Q: The target is a uracil DNA glycosylase superfamily protein from Pseudomonadota: MPNSLSIFYHHAHVDEPKSLGDTAILTHRLAQLSVSHIAPLTAFVEDLRSQRNLTHEIPHFDPFDGGTLAECLFLLEAPGSRAVESGFISRNNPDETAKNFFTFNREAGLDRRRTVVWNVVPWYVGTGQKIRPVTLKDIRDAEPALRSLLPLLPNLKVVVLVGQKPPERKRCFGN

The starting binder is a nanobody, numbered sequentially along its chain: EVQLVESGGGVVQPGGSLRLSCVASRIDVSSNSNAWYRQTPGNQRDWLATISRGGTIYYADSVKGRFTVSRDNAKNTVYLQMNSLRPEDTALYYCRDYKGAYWGQGTLVTVSS

Here is the predicted structure of the unmutated complex.
């Protein structure tokens, strides 16, 4: 008969679309910010939040992804409101873009532990619930952050730019 | 040009201690996270510890409780205090500032009986 610890442990491993909408699952994800494959990236986010004086508008890397071990980096444009609310750039966020990304990668057979997801502009560019398009100035302002990130991904082999159109695949599939 | 120079390595018996230093030039160690890594032949560099810009410290499980990272902004230096050393800690030790991708030549730590 499973005990209550076994039931809670099972919740911590839930990997389904929109699962970060569940407070218990989110709490367990937040507890993983210091695990070895993520901790250097957590420190990167803390630096960036401090440098920009932005505490909650820069979400963390998702511990369920590959973190510093990743071979493939998916670059989106900027965080959406659900990423800001959950605190994670995650394919498990409770929004349709995250669900579509989750489904595409699952159907492609791409192990998420070999990937990492981030944004060209790491901070929310909207006001309240209103997100705006990313501008060239935003990208220029964000370039130093991207340059600081890349050395933290020593196994990186490919970068996939994910824009407003369907995701393009370059070398994320092991041929 | 930005330089990070590691020092303080040497030969020590199991259970011993060493303090490594990483002296930075042309970059401020206070401006970004700093990290320690180590490497054994034939393997990629392993992350050990990071001290963030704000002073938050993260450790890999393999060294937690034995290694301590600290930073002296006035000397522009990052330290790694290594206690209770084990043979598996034998490696080249490198520091990194998060702004750059510079890896110096490293400092060798050998733990042997």
């Amino acid at each position: 008969m499973p005990n209550s610890l076994s039931i809670f442990y099972h919740h911590a491993h839930v990997d389904e679309p929109k699962s970060l909408g569940d407070t218990a699952i989110l709490t367990h994800r937040l507890a993983q910010l210091s695990v070895s494959h993520i901790a250097p990236l957590t420190a990167f986010v803390e630096d960036l939040r401090s440098q920009r004086n932005l505490t909650h508008e820069i979400p963390h890397f998702d511990p369920f992804d590959g973190g510093t071990l990743a071979e493939c980096l998916f670059l989106l444009e900027a965080p959406g409101s659900r990423a800001v609310e959950s605190g994670f750039i995650s394919r498990n966020n409770p929004d349709e873009t995250a669900k579509n990304f989750f489904t595409f990668n699952r159907e492609a057979g791409l192990d998420r532990r070999r990937t990492v997801v981030w944004n060209v502009v790491p901070w929310y560019v909207g006001t309240g619930q209103k997100i705006r398009p990313v501008t060239l100035k935003d990208i220029r302002d964000a370039e130093p952050a991207l340059r600081s990130l890349l050395p933290l991904l020593p196994n990186l082999k490919v970068v996939v730019l994910v824009g407003q159109k369907p995701p393009e695949r370059k070398r994320c599939f092991g041929n | 040009e930005v330089q990070l120079v590691e020092s303080g390595g040497g030969v020590v018996q199991p259970g011993g201690s060493l303090r490594l230093s990483c002296v930075a030039s042309r970059i401020d160690v206070s401006s970004n996270s700093n990290a320690w890594y180590r490497q054994t032949p034939g393997n990629q560099r392993d992350w050990l510890a990071t001290i963030s810009r704000g002073g938050t410290i993260y450790y890999a499980d393999s060294v937690k409780g034995r290694f301590t990272v600290s930073r002296d902004n006035a000397k522009n230096t990052v330290y790694l205090q290594m206690n209770s050393l084990r043979p598996e800690d034998t490696a080249l030790y490198y520091c990194r500032d998060y702004k750059g991708a510079y890896w110096g030549q490293g400092t060798l730590v050998t733990v042997s009986s």

How does it sit?

A: The structures and outcomes here all come from prediction, with no binding measured. The binder lies along the target helix running through Ala39 to Gln51. Its CDR1 hydrogen-bonds to Asp47 and Gln51, while CDR2 covers Glu46, Ser50 and their neighbours. Framework Trp47 rests on the target's Ser36, Ala39 and Pro40, and CDR3 reaches from that helix to Pro151 and Leu152.

Q: In CDR3, Ala101 rests against the target's Pro151. Is the A101D mutant a predicted improvement over the starting design?

A: No, it's a step backward. Aspartate still meets Pro151, but a charge probably suits that nonpolar ring poorly. Despite some new contacts elsewhere, the binder's Ser31 also loses its hydrogen bond to the target's Gln51. Ala101 stays.

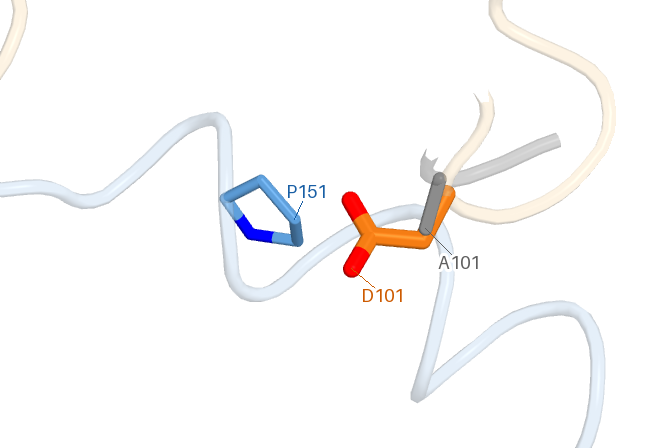
A101D beside the target's Pro151, with the old side chain gray, the new one orange and target residues blue. Throughout, dashed lines are the polar contacts of just the one model drawn; a bond that most other predictions lack is treated as absent in the text.

Q: Ser33 in CDR1 hydrogen-bonds to the target's Asp47 through backbone and side chain, and Arg96 in CDR3 lies against Pro151. Is S33T+R96K expected to bind worse?

A: Yes, far worse, and no reliable pose emerges. Threonine's extra methyl might crowd Asp47, but either change could be responsible. Neither is kept.

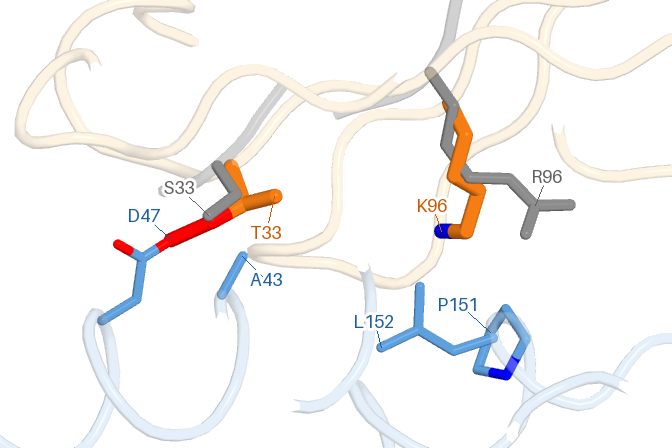
S33T+R96K with the target's Ala43, Asp47, Pro151 and Leu152.

Q: The binder's Asn32 hydrogen-bonds to the target's Gln51. Its Tyr98, in CDR3, bonds to the backbone of Pro40 and nestles against Ala43, Phe44 and Leu152. Does N32S+Y98N improve or worsen predicted binding?

A: It worsens it greatly, leaving the placement uncertain. Trading a ring for a small amide plausibly uncovers that hydrophobic patch, though the shorter serine could also matter.

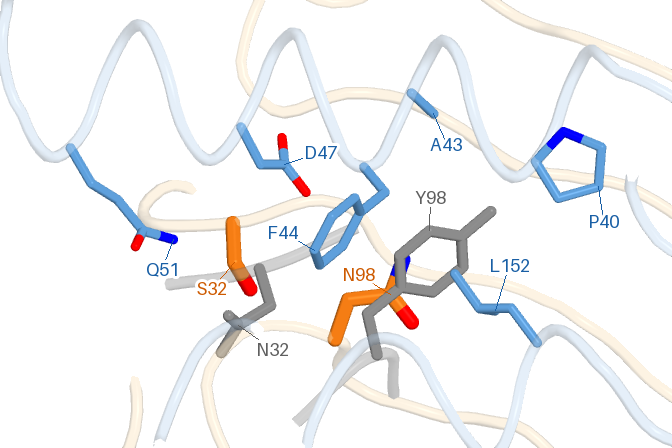
N32S+Y98N with the target's Pro40, Ala43, Phe44, Gln51 and Leu152.

Q: Would Y98W alone, replacing that tyrosine between the target's Pro40 and Leu152, tighten or loosen the modelled grip?

A: Loosen it sharply; the mutant finds no convincing position. Tryptophan is bulkier and lacks the hydroxyl, so being aromatic apparently isn't enough here.

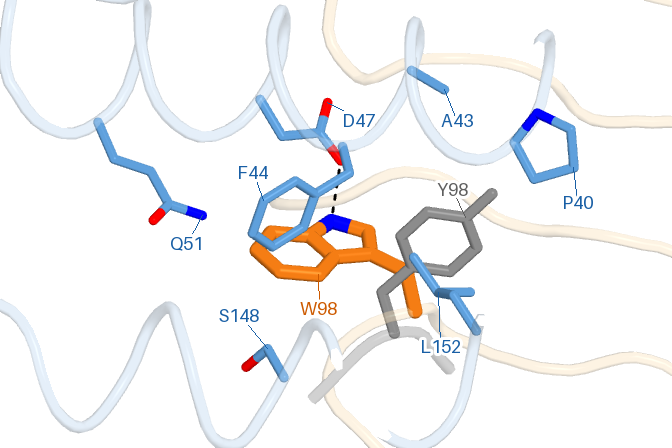
Y98W among the target's Pro40, Ala43, Phe44 and Leu152.

Q: Back to the binder's Arg96, which leans on the target's Pro151. What does R96L do to computed affinity?

A: It raises it substantially, and this mutant becomes the parent sequence. Leucine only grazes the target's Leu152, and the binder gives up contacts from Ser31 and Arg53, so the contacts don't explain the gain. Removing a charge from beside a hydrophobic surface may help, or leucine may support CDR3 better.

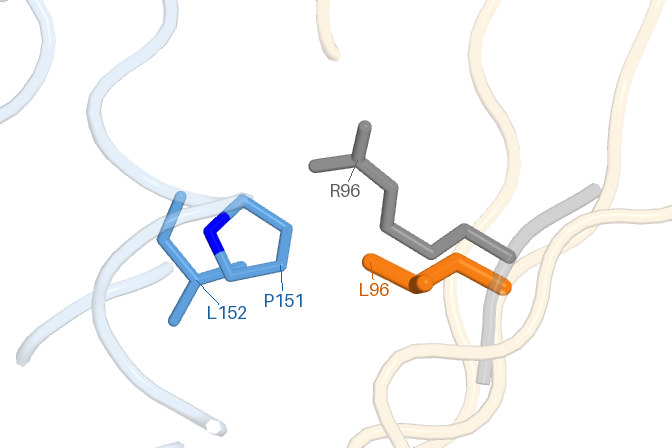
R96L near the target's Pro151 and Leu152.

Q: The binder's Ser33 holds the target's Asp47. Tyr98 retains its contacts and now also bonds to the target's Ser148 through its own backbone. Does S33T+Y98L bring stronger predicted binding than the parent sequence?

A: No, binding weakens greatly, with no trustworthy pose. Leucine is hydrophobic but offers neither a flat ring nor a hydroxyl. With threonine arriving too, the blame can't be divided.

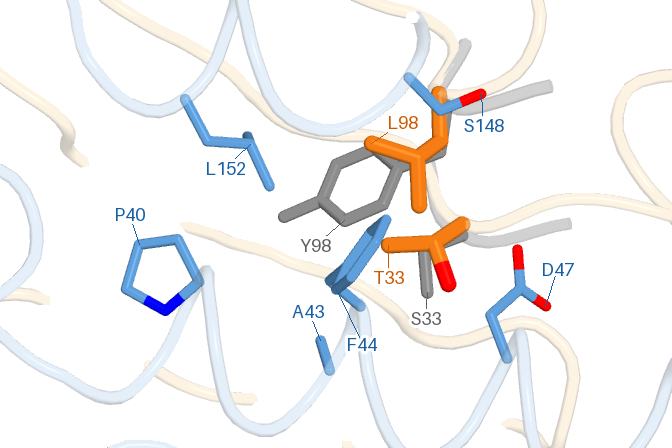
S33T+Y98L with the target's Pro40, Phe44, Asp47 and Leu152.

Q: Arg53 in CDR2 hydrogen-bonds to the target's Ser50, while Tyr98 covers the patch around Phe44. Is R53K+Y98V a predicted improvement?

A: No, it's a large step backward, and the binder can't be placed with confidence. Valine is probably too short to span the patch, although lysine's part is unknown.

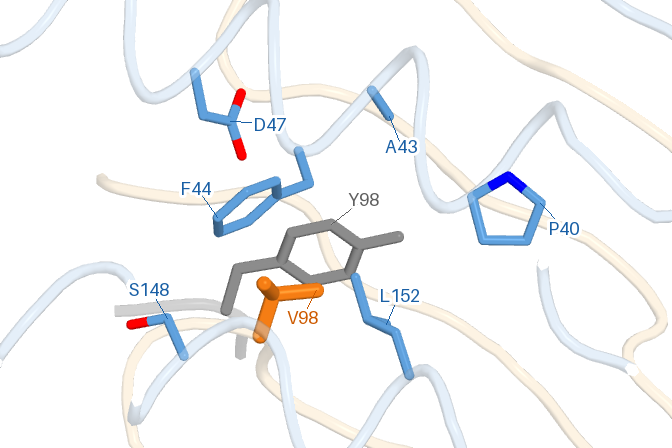
Y98V with the target's Pro40, Ala43, Phe44 and Leu152.

Q: Tyr59 in CDR2 just brushes the target's Ser36, as Leu96 does Leu152. Is Y59L+L96V expected to bind worse?

A: Yes, much worse. Neither new residue keeps steady contact, and framework Gln44 loses a hydrogen bond to the target's Asn155, though some packing appears elsewhere. Such light contacts hardly explain the drop; one or both original residues may help shape the binder itself.

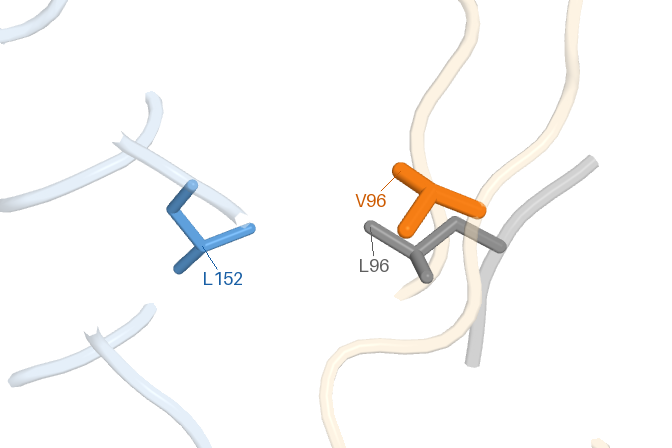
L96V near the target's Leu152.

Q: Ser33 offers both backbone and hydroxyl to the target's Asp47. Does S33P improve or worsen modelled binding?

A: It worsens it considerably. Proline rests against Asp47 but has no backbone NH or hydroxyl to donate, which is the likely cost. The binder's Asn32 also lets go of the target's Gln51, and a new salt bridge from Arg53 to Asp47 doesn't compensate.

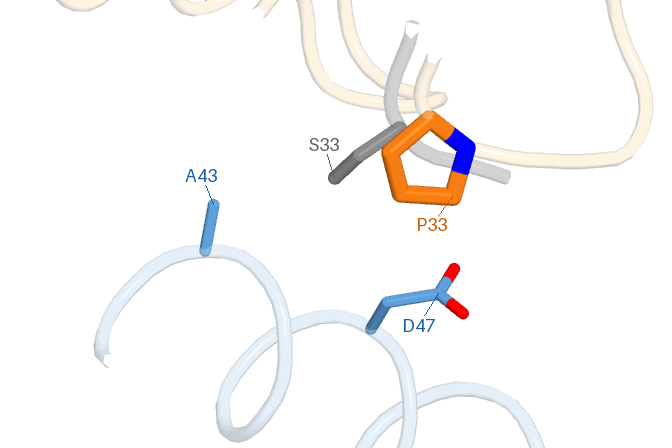
S33P beside the target's Ala43 and Asp47.

Q: Ser52 in CDR2 makes only glancing contact with the target's Glu46. Would S52L tighten or loosen the predicted grip?

A: Loosen it a great deal, with no dependable pose. A branched, greasy side chain probably fits poorly beside that carboxylate and cannot hydrogen-bond to it.

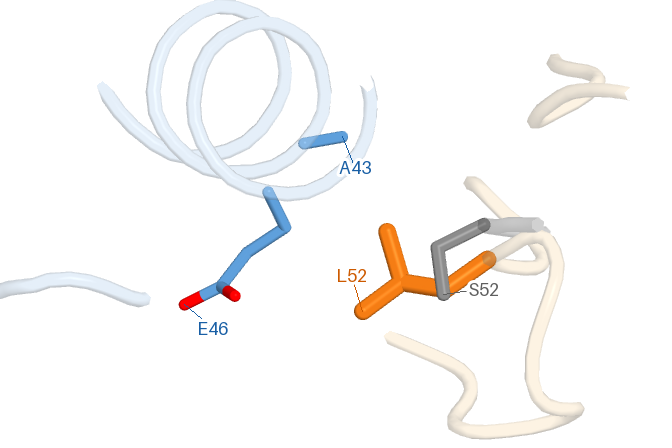
S52L beside the target's Ala43 and Glu46.

Q: The binder's Tyr98 puts its ring on the hydrophobic patch and its hydroxyl on the backbone of the target's Pro40. What does Y98F do to computed affinity?

A: It lowers it. Phenylalanine packs against Pro40, Ala43, Phe44 and Leu152 and keeps the backbone bond to Ser148, but the hydrogen bond to Pro40 is gone. That suggests the hydroxyl itself contributes, while a ring of this size preserves the pose.

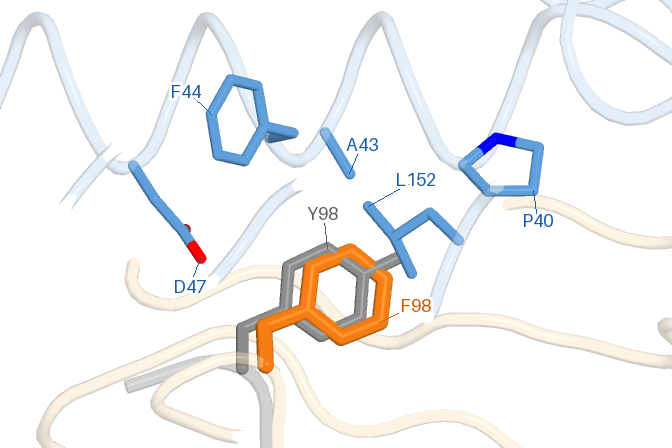
Y98F among the target's Pro40, Ala43, Phe44 and Leu152.

Q: Tyr58 in CDR2 lies across the target's Ser34, Ala39, Thr42 and Ala43 and hydrogen-bonds to Glu46. Does Y58E give stronger predicted binding?

A: No, binding weakens severely and the pose becomes unreliable. Glutamate removes the broad ring and would bring a negative charge near Glu46; both probably hurt.

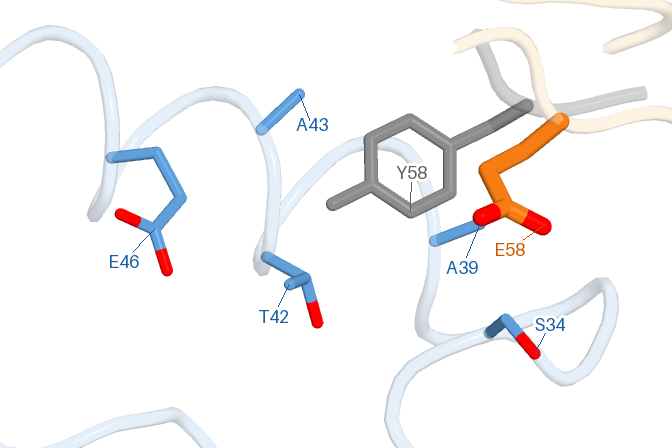
Y58E with the target's Ser34, Ala39, Thr42, Ala43 and Glu46.

Q: The binder's Arg53 bonds to the target's Ser50, and Thr56, also in CDR2, sits at the edge of Glu46. Is R53S+T56S a predicted improvement over the parent sequence?

A: Yes, an improvement, and both changes carry forward. Ser53 bonds to the target's Asp47 through backbone and side chain, while Ser56 and the binder's unchanged Ser52 now bond to Glu46. Small hydroxyl groups seem to suit these acids, though neither change can be credited alone.

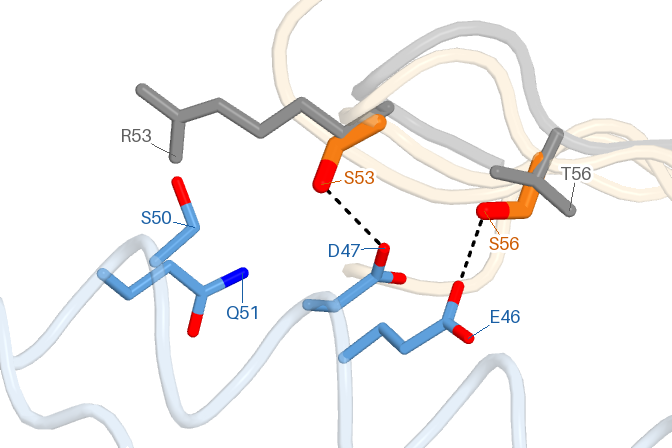
R53S+T56S with the target's Glu46, Asp47, Ser50 and Gln51.

Q: The binder's Leu96 still only skims the target's Leu152. Is the L96R reversion expected to bind worse?

A: Yes, worse, even though arginine packs against Pro151 and hydrogen-bonds to the backbone of the target's Ser148. Added contact needn't mean a better design; perhaps sheltering the charge costs more than it returns. Leucine stays.

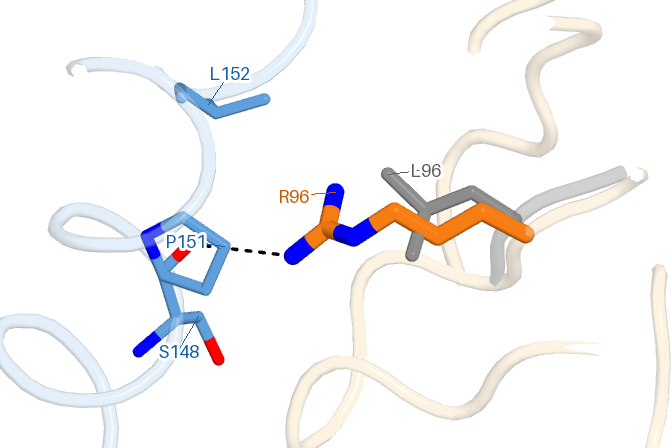
L96R with the target's Ser148, Pro151 and Leu152.

Q: The binder's Ser52 now touches the target's Ala43 and bonds to Glu46. Does S52N improve or worsen modelled binding?

A: Neither; it looks neutral, so serine stays. Asparagine makes the same contacts, although the binder's Ser56 loses its bond to Glu46. Set beside leucine, this suggests the position needs a compact hydrogen-bond donor.

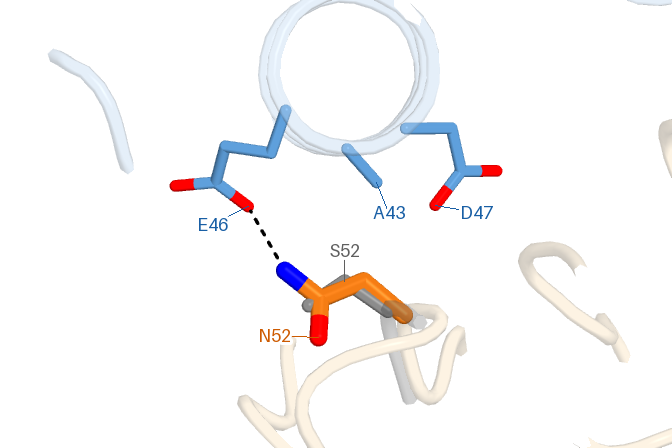
S52N with the target's Ala43, Glu46 and Asp47.

Q: Gly54 in CDR2 has no lasting contact with the target. Would G54P tighten or loosen the predicted grip?

A: Tighten it, and the change joins the parent sequence. Proline packs against the target's Glu46 and may also stiffen the loop that presents the serines. Unlike at position 33, it displaces no hydrogen bond to the target.

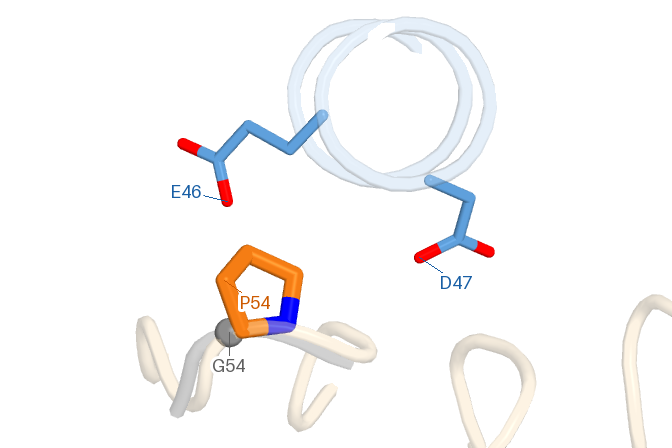
G54P beside the target's Glu46 and Asp47.

Q: The binder's Tyr59 lightly touches the target's Ser36. What does Y59F do to computed affinity?

A: Nothing meaningful; affinity holds steady and tyrosine stays. Phenylalanine makes no consistent contact, so this hydroxyl seems dispensable. Whether the ring matters remains open, since Y59L came paired with L96V.

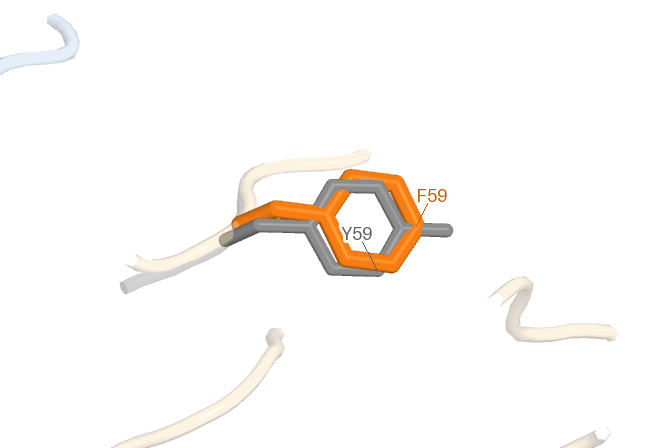
Y59F, with no target residue close enough to be drawn.

Q: Asp28 in CDR1 makes no steady contact, and Ser53 bonds to the target's Asp47 through backbone and side chain. Does D28I+S53I bring stronger predicted binding?

A: No, it matches the parent sequence and isn't kept. Ile28 remains out of contact. Ile53 keeps the backbone bond and packs against Asp47, Ser50 and Gln51, perhaps offsetting the missing hydroxyl, while the binder's Ser33 loses a bond to the backbone of the target's Ala43.

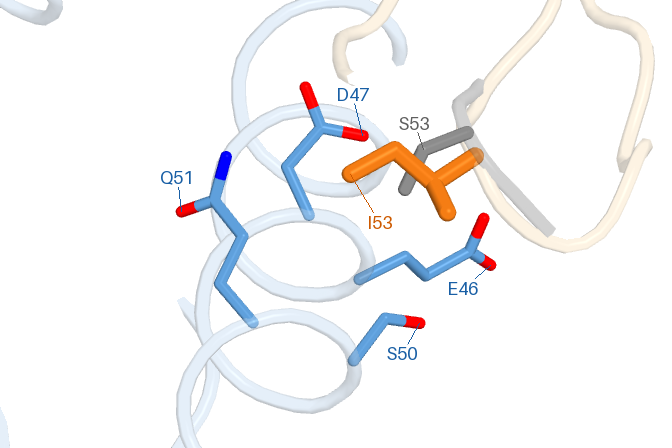
S53I with the target's Glu46, Asp47, Ser50 and Gln51.

Q: Which design comes out best overall?

A: The one carrying R53S+G54P+T56S+R96L, predicted to bind far better than the start, with a confidently modelled interface: EVQLVESGGGVVQPGGSLRLSCVASRIDVSSNSNAWYRQTPGNQRDWLATISSPGSIYYADSVKGRFTVSRDNAKNTVYLQMNSLRPEDTALYYCLDYKGAYWGQGTLVTVSS

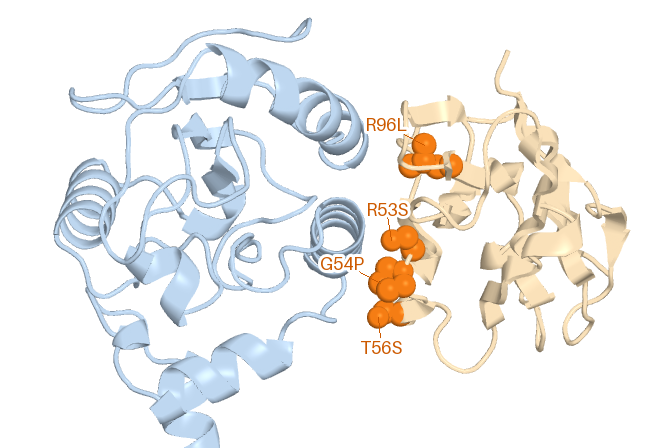
The whole final complex, with the target pale blue, the binder pale orange and side chains that differ from the start as orange spheres.

Q: What does this target want from a binder?

A: The predictions favor tyrosines at binder positions 58 and 98. Tyr58 covers the target's helix and bonds to Glu46. Tyr98 fills the patch around Ala43, Phe44 and Leu152 and bonds to Pro40, and even phenylalanine falls short there.

They also favor small hydrogen-bond donors facing the target's Glu46 and Asp47: serine at binder position 33, serine or asparagine at 52, and the serine pair at 53 and 56, though 53 appears to accept isoleucine too. Proline suits 54, leucine beats arginine at 96, and alanine beats aspartate at 101.

The modelled outcomes argue against charged side chains beside the target's Pro151, an acid in place of the binder's Tyr58, hydrophobic bulk at 52, and proline where the backbone donates a hydrogen bond, as at 33.